The binder covers a mixed surface on an HMA domain-containing protein from Bacillota: a lysine-rich turn, a proline-bearing loop near the N-terminus, and a largely hydrophobic stretch running from a helix to an exposed tyrosine. The binder is an antibody Fv. None of these designs has been made or tested, so structures and binding effects alike are predictions.

Target: MICVSCPIKQDFIIEQLEKYEGEDCQFKFVEKKGIKMKFSVNIEDKEKAIAAAKRIIKATEIGSVLYFQVTEE

Starting design: VH: QVQLQHSGGGLEQPGGSLRISCAASGFTVEDSAMSWVRQAPGKGLQWVSTIIGDDADTHYADSVRGRFTVSRDTSKNMVYLQMNSLRVEDTALYYCVKFEGRTGFWGQGTLVTVSS VL: DIQMTQSPATLSVSPGETVTLSCRASQSIFDFVAWYRHKAGQAPMILVSGASTRQSGAPARFSGSGYGTEFTLTITSLQSEDFAVYYCLQNMNFPWTFGQGTKVEVK

Structure prediction before any mutation:
Amino acid sequence: MICVSCPIKQDFIIEQLEKYEGEDCQFKFVEKKGIKMKFSVNIEDKEKAIAAAKRIIKATEIGSVLYFQVTEE
Amino acid sequence: QVQLQHSGGGLEQPGGSLRISCAASGFTVEDSAMSWVRQAPGKGLQWVSTIIGDDADTHYADSVRGRFTVSRDTSKNMVYLQMNSLRVEDTALYYCVKFEGRTGFWGQGTLVTVSS
Amino acid sequence: DIQMTQSPATLSVSPGETVTLSCRASQSIFDFVAWYRHKAGQAPMILVSGASTRQSGAPARFSGSGYGTEFTLTITSLQSEDFAVYYCLQNMNFPWTFGQGTKVEVK
């Protein structure tokens, strides 16, 4: 599990990660608690999952300027 | 229901210190972005500080950096603003704000007056 | 720091009118704008976030628009509780910054 922490644009973040169809990993939204959004991932390497989540979000226009953190659950 | 209850305001002299507090109910401050916003007499709103994230990631307006410290006590669900080296221009109504998503909840504010 | 400039400074109008308030950012902030109504003696109330998303509890007569540097808040059929000061806020980058406010007052 990984956690994305962001106080705004939460629906946008969830949409971007769940719609990602790359070969490296897939994300599924699990739950939201305040600013924290938890996702399951289909790979065991958490560093790769975290890097992928950051890359996917930052590749968007909004995500490139968004203040957020991605951590292990 | 989300509620933000203020305490700790009052009168201080320049150079003095004061701690103001915000008690939260209906949500957990640990899972939130909590901000302080102030309004000086006859002036508009000014963002002061935000505490966000797991390790108490803190941010400050330039006018208060080095003098004010935002913190939280997750066991009491409280947010604090420690104000040191107070100046007359710090006189304002201070709001505690829960800031996240499509919601924004403001407390009623607490008055801080700095004068000789 | 990103400066937010509101116009007009004061707007004198009658109840029932439609008004448009403006907010300009000193650089592109995409849609990272929120609008607040601040009535005397009360805490500020959020009306719009993300430039155009009306908040829960905000009356339907409020609508926001804009992207980049130019943003507007429109109030259709102005009500008595709408005579207040309105602020825009950018929340893209710290330090977060408010505009100086627009006072909407009865003519």

Numbering runs sequentially along each chain, without an antibody numbering scheme. Binder residues carry VH or VL, and all others belong to the target.

In the starting model, VH Asp31 lies against Lys33, forms a salt bridge with Lys36 and shares a backbone hydrogen bond with Ile35. VH Ile52 rests on Pro7 and Ile35, while VH Asp57 and VH His59 hydrogen-bond to Tyr67. VL Phe30, VL Phe32 and VL Met92 cover the hydrophobic patch around Val65, and VL Asp31 pairs with Lys9.

When VH G53L is introduced into the starting design, predicted binding improves. Glycine at this CDR-H2 position only grazes Ile35 and Gln69, whereas leucine settles against Ser5, Tyr67 and Gln69. VH Ile52 loses its contact with Ile35, but the newly covered surface appears to outweigh that. This mutant becomes the running best.

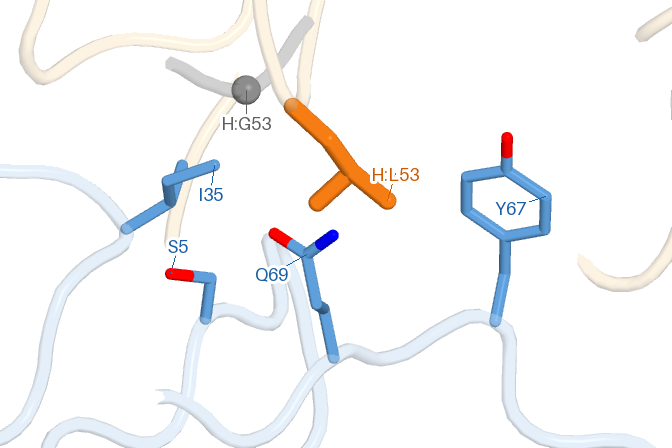
VH G53L beside Ser5, Ile35, Tyr67 and Gln69, with the old side chain gray, the new one orange and target residues blue. Each close-up shows one of several predicted models, with close polar atoms joined by dashes; the text counts only contacts that most of the models share.

With VH D31Y and VL G50Q together, the complex is predicted to be far looser than with the running best. The tyrosine removes the CDR-H1 charge that pairs with Lys36, and the glutamine replaces a CDR-L2 glycine that has no consistent contact with the target. The mutant cannot be placed reliably, and this pair alone does not show which mutation is responsible. Neither is kept.

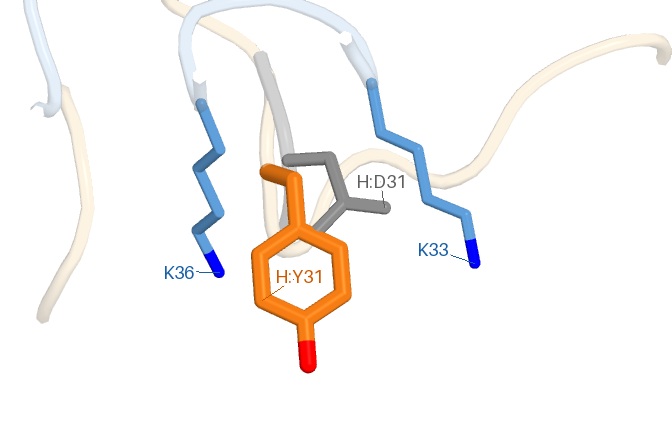
VH D31Y laid onto the earlier design's pose, near target Lys33 and Lys36.

For VH D31E, the predicted direction of binding is downward. Glutamate keeps the negative charge, the contact with Lys33 and the backbone bond to Ile35, but the Lys36 salt bridge is gone. One extra methylene probably carries the carboxylate out of position, so reach seems to matter as well as charge.

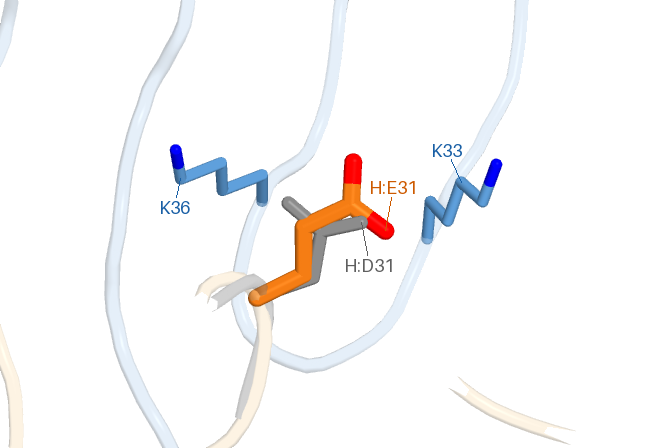
VH D31E with target Lys33 and Lys36.

The VH D57L mutant shows far poorer predicted binding. Aspartate in CDR-H2 both lies against Tyr67 and hydrogen-bonds to it, while leucine does neither and merely brushes Gln69. VH Ile52 also comes away from Pro7. Although similar in shape, leucine lacks the polar group that this site appears to need.

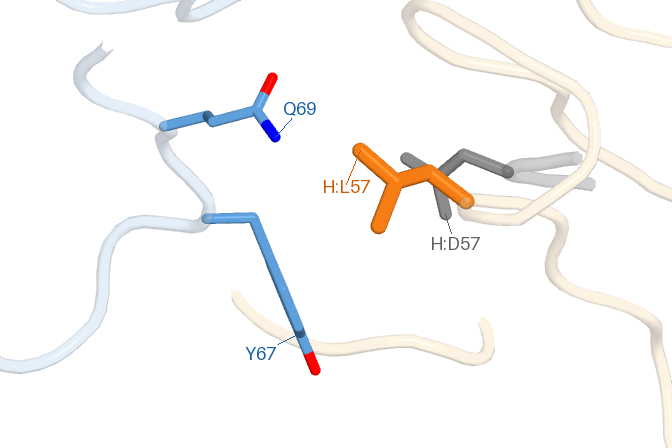
VH D57L with target Tyr67 and Gln69.

When VH D31K is introduced into the running best, predicted binding declines steeply. No dependable pose emerges, so the new contacts are unknown. A plausible cause is that a positive side chain now faces Lys33 and Lys36, turning an attraction into a repulsion.

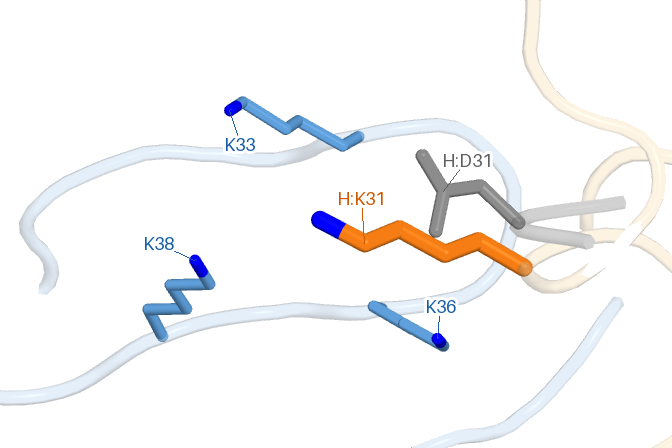
VH D31K laid onto the earlier design's pose, near target Lys33, Lys36 and Lys38.

The complex bearing VL M92W is expected to be much looser than that of the running best. The CDR-L3 methionine rests on Val65, and with tryptophan the model finds no convincing arrangement. Both are hydrophobic, but a rigid indole may not fit where a slim, flexible chain does.

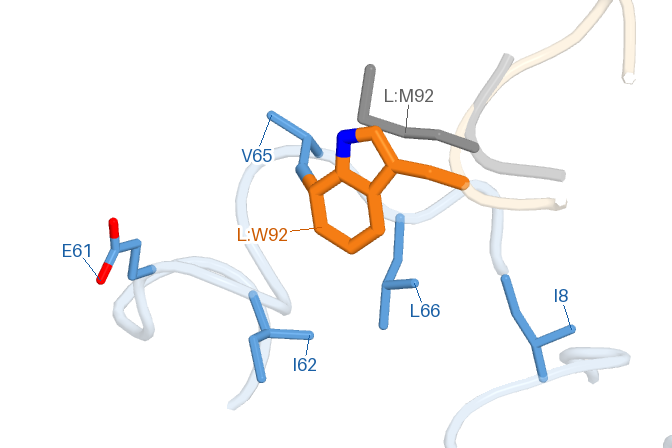
VL M92W with target Ile8, Glu61, Ile62, Val65 and Leu66.

For VH I52T, computed binding moves sharply downward. In the running best, this CDR-H2 isoleucine touches both Pro7 and Tyr67, bridging two separate loops of the target. Threonine is shorter and more polar and presumably cannot do the same, though the mutant's pose is too uncertain to confirm it.

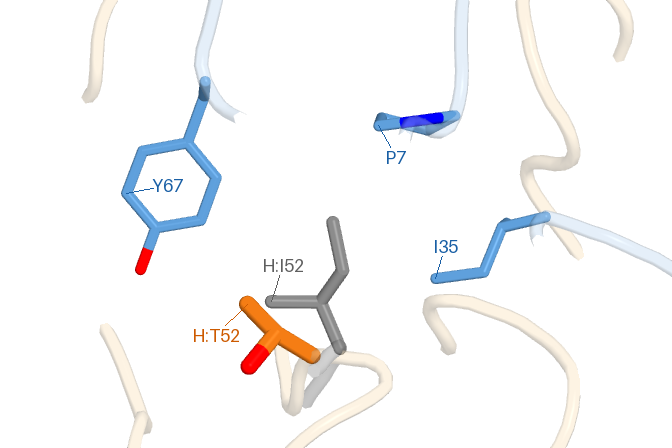
VH I52T laid onto the earlier design's pose, near target Pro7, Ile35 and Tyr67.

The VH H59Y mutant shows poorer predicted binding. Like the CDR-H2 histidine, tyrosine lies against Tyr67 and hydrogen-bonds to it. The differences are nearby: VH Asp57 no longer packs against Tyr67, and VH Ile52 gains contact with Ile35. The larger ring may disturb its neighbours, but the contacts do not clearly explain the loss.

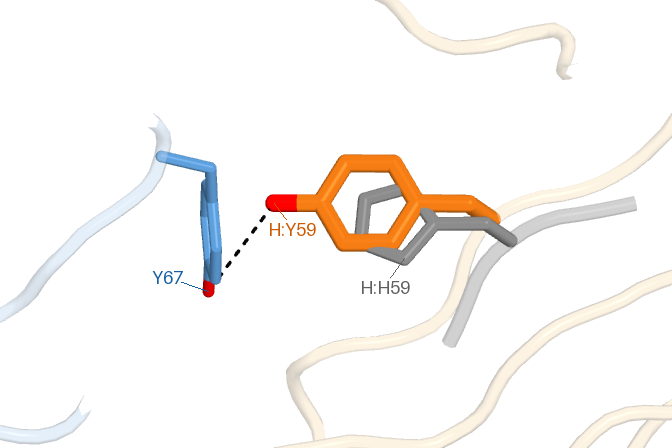
VH H59Y with target Tyr67.

When VH D31Y is introduced alone, predicted binding falls far below the running best, again without a trustworthy pose. This mutation is therefore enough to produce a loss like that of the earlier double mutant, probably by putting a bulky neutral ring where Lys36 had an acidic partner. The effect of VL G50Q remains unknown.

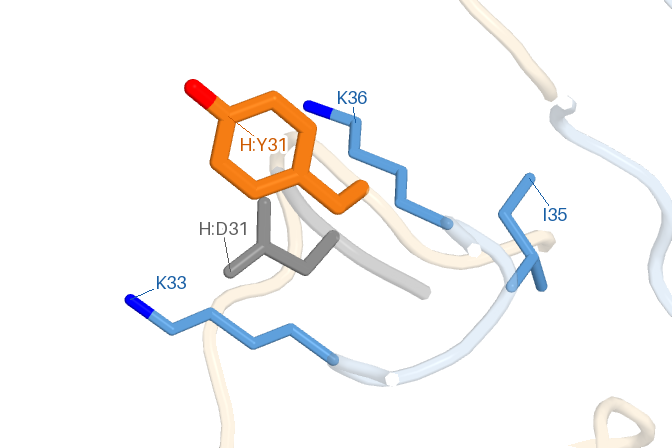
VH D31Y laid onto the earlier design's pose, near target Lys33, Ile35 and Lys36.

With VH G101D, the complex is predicted to be tighter than with the running best. This CDR-H3 position keeps its backbone hydrogen bond to Pro7, and the new side chain touches Ile8 and hydrogen-bonds to the backbone of Lys9 and Gln10. A short carboxylate suits exposed backbone amides, which likely explains the gain. VH Glu100 also picks up a salt bridge with Lys32. The mutation joins VH G53L in the running best.

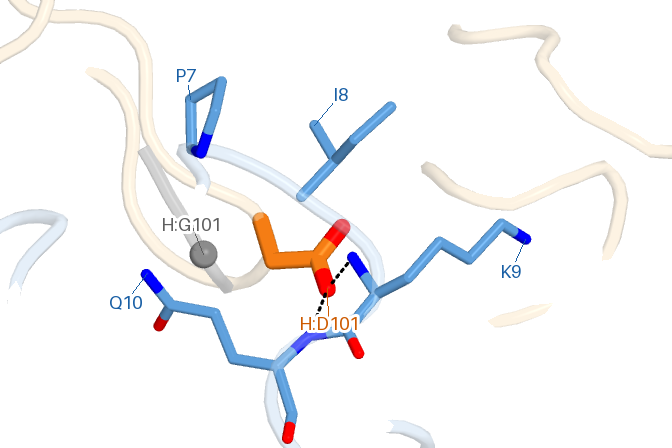
VH G101D with target Pro7, Ile8, Lys9 and Gln10.

For VH S32A, predicted binding shows no clear movement either way. Serine and alanine at this CDR-H1 position both only skim Ile35, suggesting that the hydroxyl adds little to the interface. The running best keeps serine.

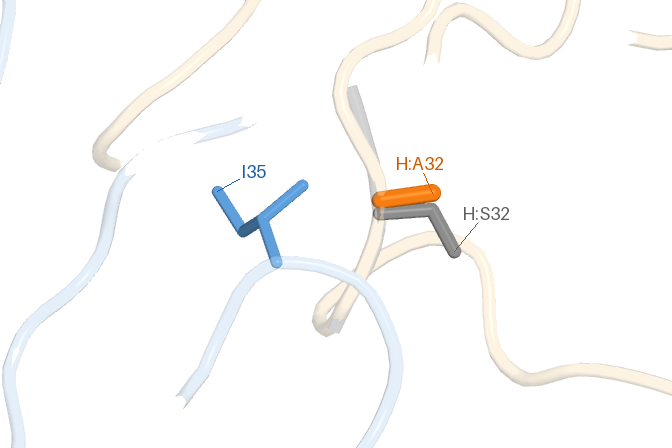
VH S32A with target Ile35.

The VH L53G mutant, which restores the original glycine, shows poorer modelled binding. Packing against Ser5, Tyr67 and Gln69 gives way to a faint touch on Ile35. VH Ile52 also loses Pro7 and VH Glu100 loses Gly34, and a new hydrogen bond from VH Asp57 to Gln69 apparently does not compensate.

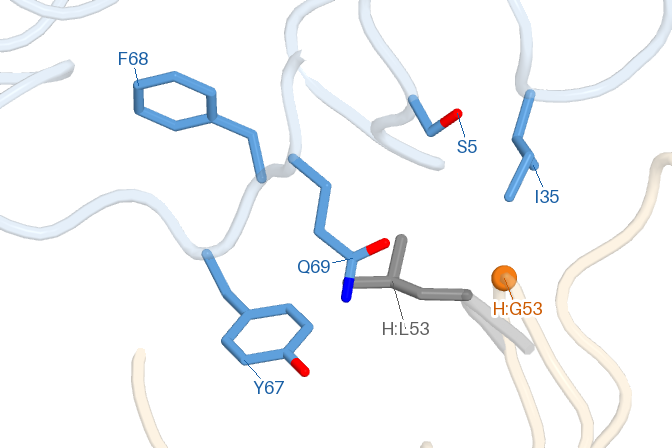
VH L53G with target Ser5, Ile35, Tyr67, Phe68 and Gln69.

When VH D31S is introduced into the running best, predicted binding declines. Serine fits against Lys33 and Lys36 and preserves the backbone bond to Ile35, but it cannot form a salt bridge. As with glutamate, the pose survives while the missing ion pair appears to cost affinity in the model.

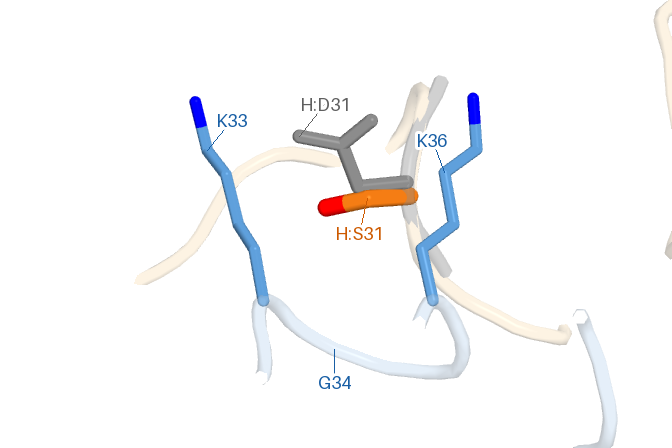
VH D31S with target Lys33, Gly34 and Lys36.

The complex bearing both VH R102D and VL D31N is expected to be tighter than that of the running best. In CDR-H3, arginine's salt bridge with Asp11 disappears, and the aspartate makes no lasting contact. In CDR-L1, asparagine trades the salt bridge with Lys9 for hydrogen bonding to that residue, partly through backbone. VH Glu100 also loses its bridge to Lys32.

The new bonding at Lys9 may help, but the contacts do not readily explain a gain alongside these lost ion pairs, and neither mutation can be credited alone. Both are carried into the running best.

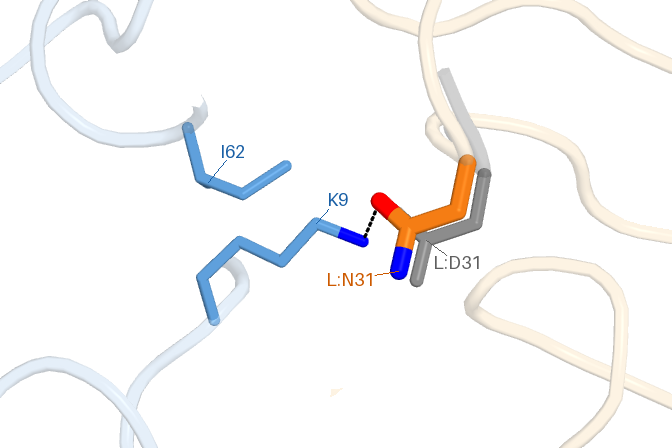
VL D31N with target Lys9 and Ile62.

For VH L53G in this updated background, predicted binding points downward. Glycine again gives up Ser5, Tyr67 and Gln69, and VH Ile52 again leaves Pro7. Hydrogen bonds from VH His59 to Tyr67 and from VL Asn31 to Lys9 are lost too, suggesting that leucine steadies the interface beyond its own contacts.

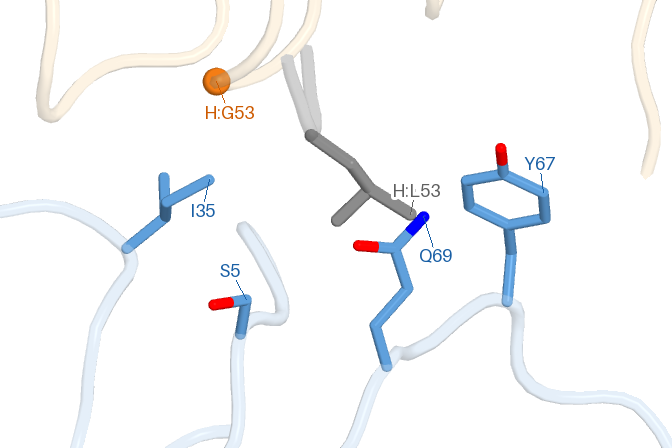
VH L53G with target Ser5, Ile35, Tyr67 and Gln69.

The VH I52P mutant shows far poorer predicted binding and has no reliable placement on the target. Proline removes the side chain that spans Pro7 and Tyr67, and it may also distort CDR-H2. Together with the threonine result, this suggests a need for isoleucine's hydrophobic reach.

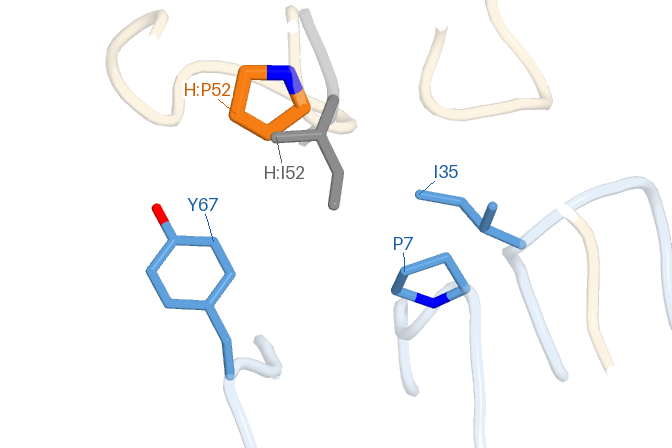
VH I52P laid onto the earlier design's pose, near target Pro7, Ile35 and Tyr67.

When VH A33Y is introduced into the running best, computed binding drops sharply. The CDR-H1 alanine sits against Pro7, and tyrosine reaches both Pro7 and Ile35. However, VH Ile52 loses Pro7, VH His59 loses its hydrogen bond to Tyr67, and VL Asn31 loses its backbone bond to Lys9. The large ring probably acts as a wedge, adding local contact while displacing others.

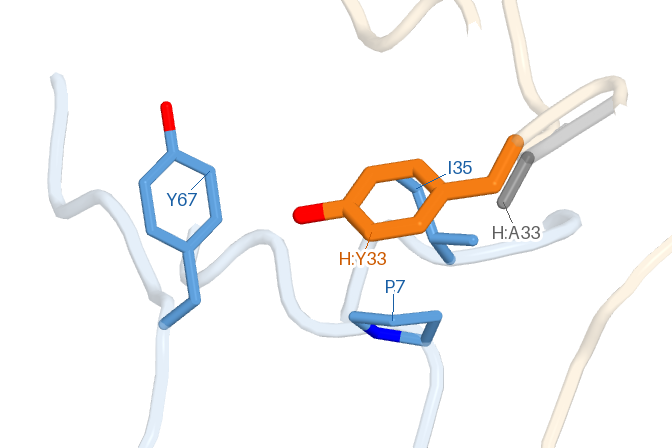
VH A33Y with target Pro7, Ile35 and Tyr67.

With VH H59F, the complex is predicted to be looser than with the running best. Phenylalanine still lies against Tyr67 but cannot hydrogen-bond to it. VH Asp57 and VL Phe94 both stop packing against that ring, while VH Ile52 gains Ile35. Since tyrosine here keeps the hydrogen bond and also does worse, histidine's smaller size may be what matters in both cases.

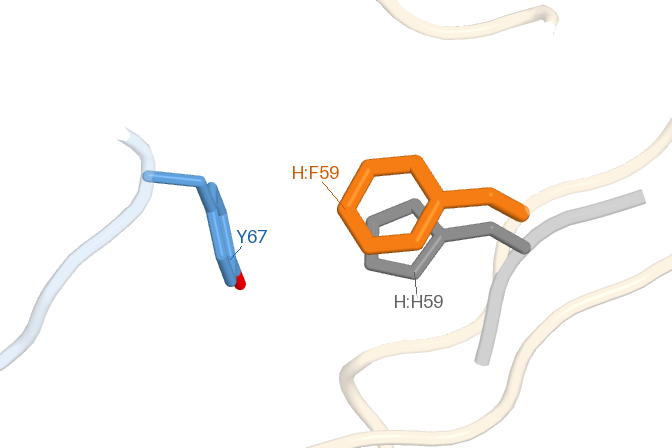
VH H59F with target Tyr67.

The best design overall carries VH G53L, VH G101D, VH R102D and VL D31N. It is predicted to bind far better than the starting design, and its interface is modelled with confidence.

Final design: VH: QVQLQHSGGGLEQPGGSLRISCAASGFTVEDSAMSWVRQAPGKGLQWVSTIILDDADTHYADSVRGRFTVSRDTSKNMVYLQMNSLRVEDTALYYCVKFEDDTGFWGQGTLVTVSS VL: DIQMTQSPATLSVSPGETVTLSCRASQSIFNFVAWYRHKAGQAPMILVSGASTRQSGAPARFSGSGYGTEFTLTITSLQSEDFAVYYCLQNMNFPWTFGQGTKVEVK

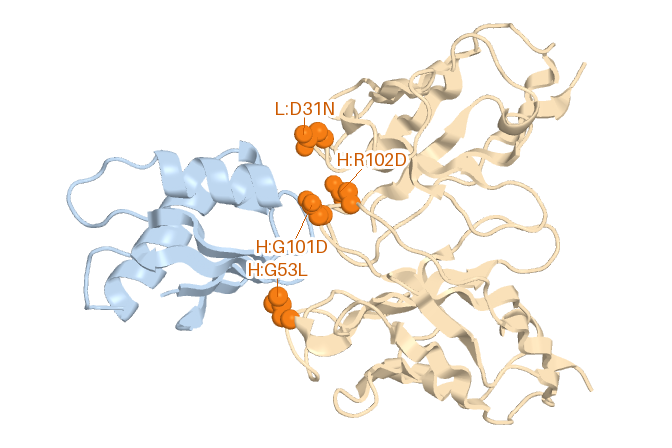
The whole final complex, with the target pale blue, the binder pale orange and side chains that differ from the start as orange spheres.

The predictions favor a binder that fits closely around Pro7 and Tyr67. That means aliphatic side chains at VH Ile52 and VH Leu53, a small one at VH Ala33, and compact hydrogen-bonding partners at VH Asp57 and VH His59. At the lysine-rich turn they favor the short acid VH Asp31, which pairs with both Lys33 and Lys36 in the final model. VH Asp101 is preferred to glycine beside the Pro7 loop, although only its backbone bond persists in that model, and VH Asp102 and VL Asn31 are supported only as a pair.

On the hydrophobic patch around Val65, flexible VL Met92 is favored over tryptophan. VL Phe30 and VL Phe32 supply aromatic cover there, though no mutant tests them. The changes to avoid, on these predictions, are removing, reversing or lengthening the acid at VH Asp31, making VH Asp57 hydrophobic, shrinking VH Ile52 or VH Leu53, and putting larger aromatic side chains in place of VH Ala33, VH His59 or VL Met92.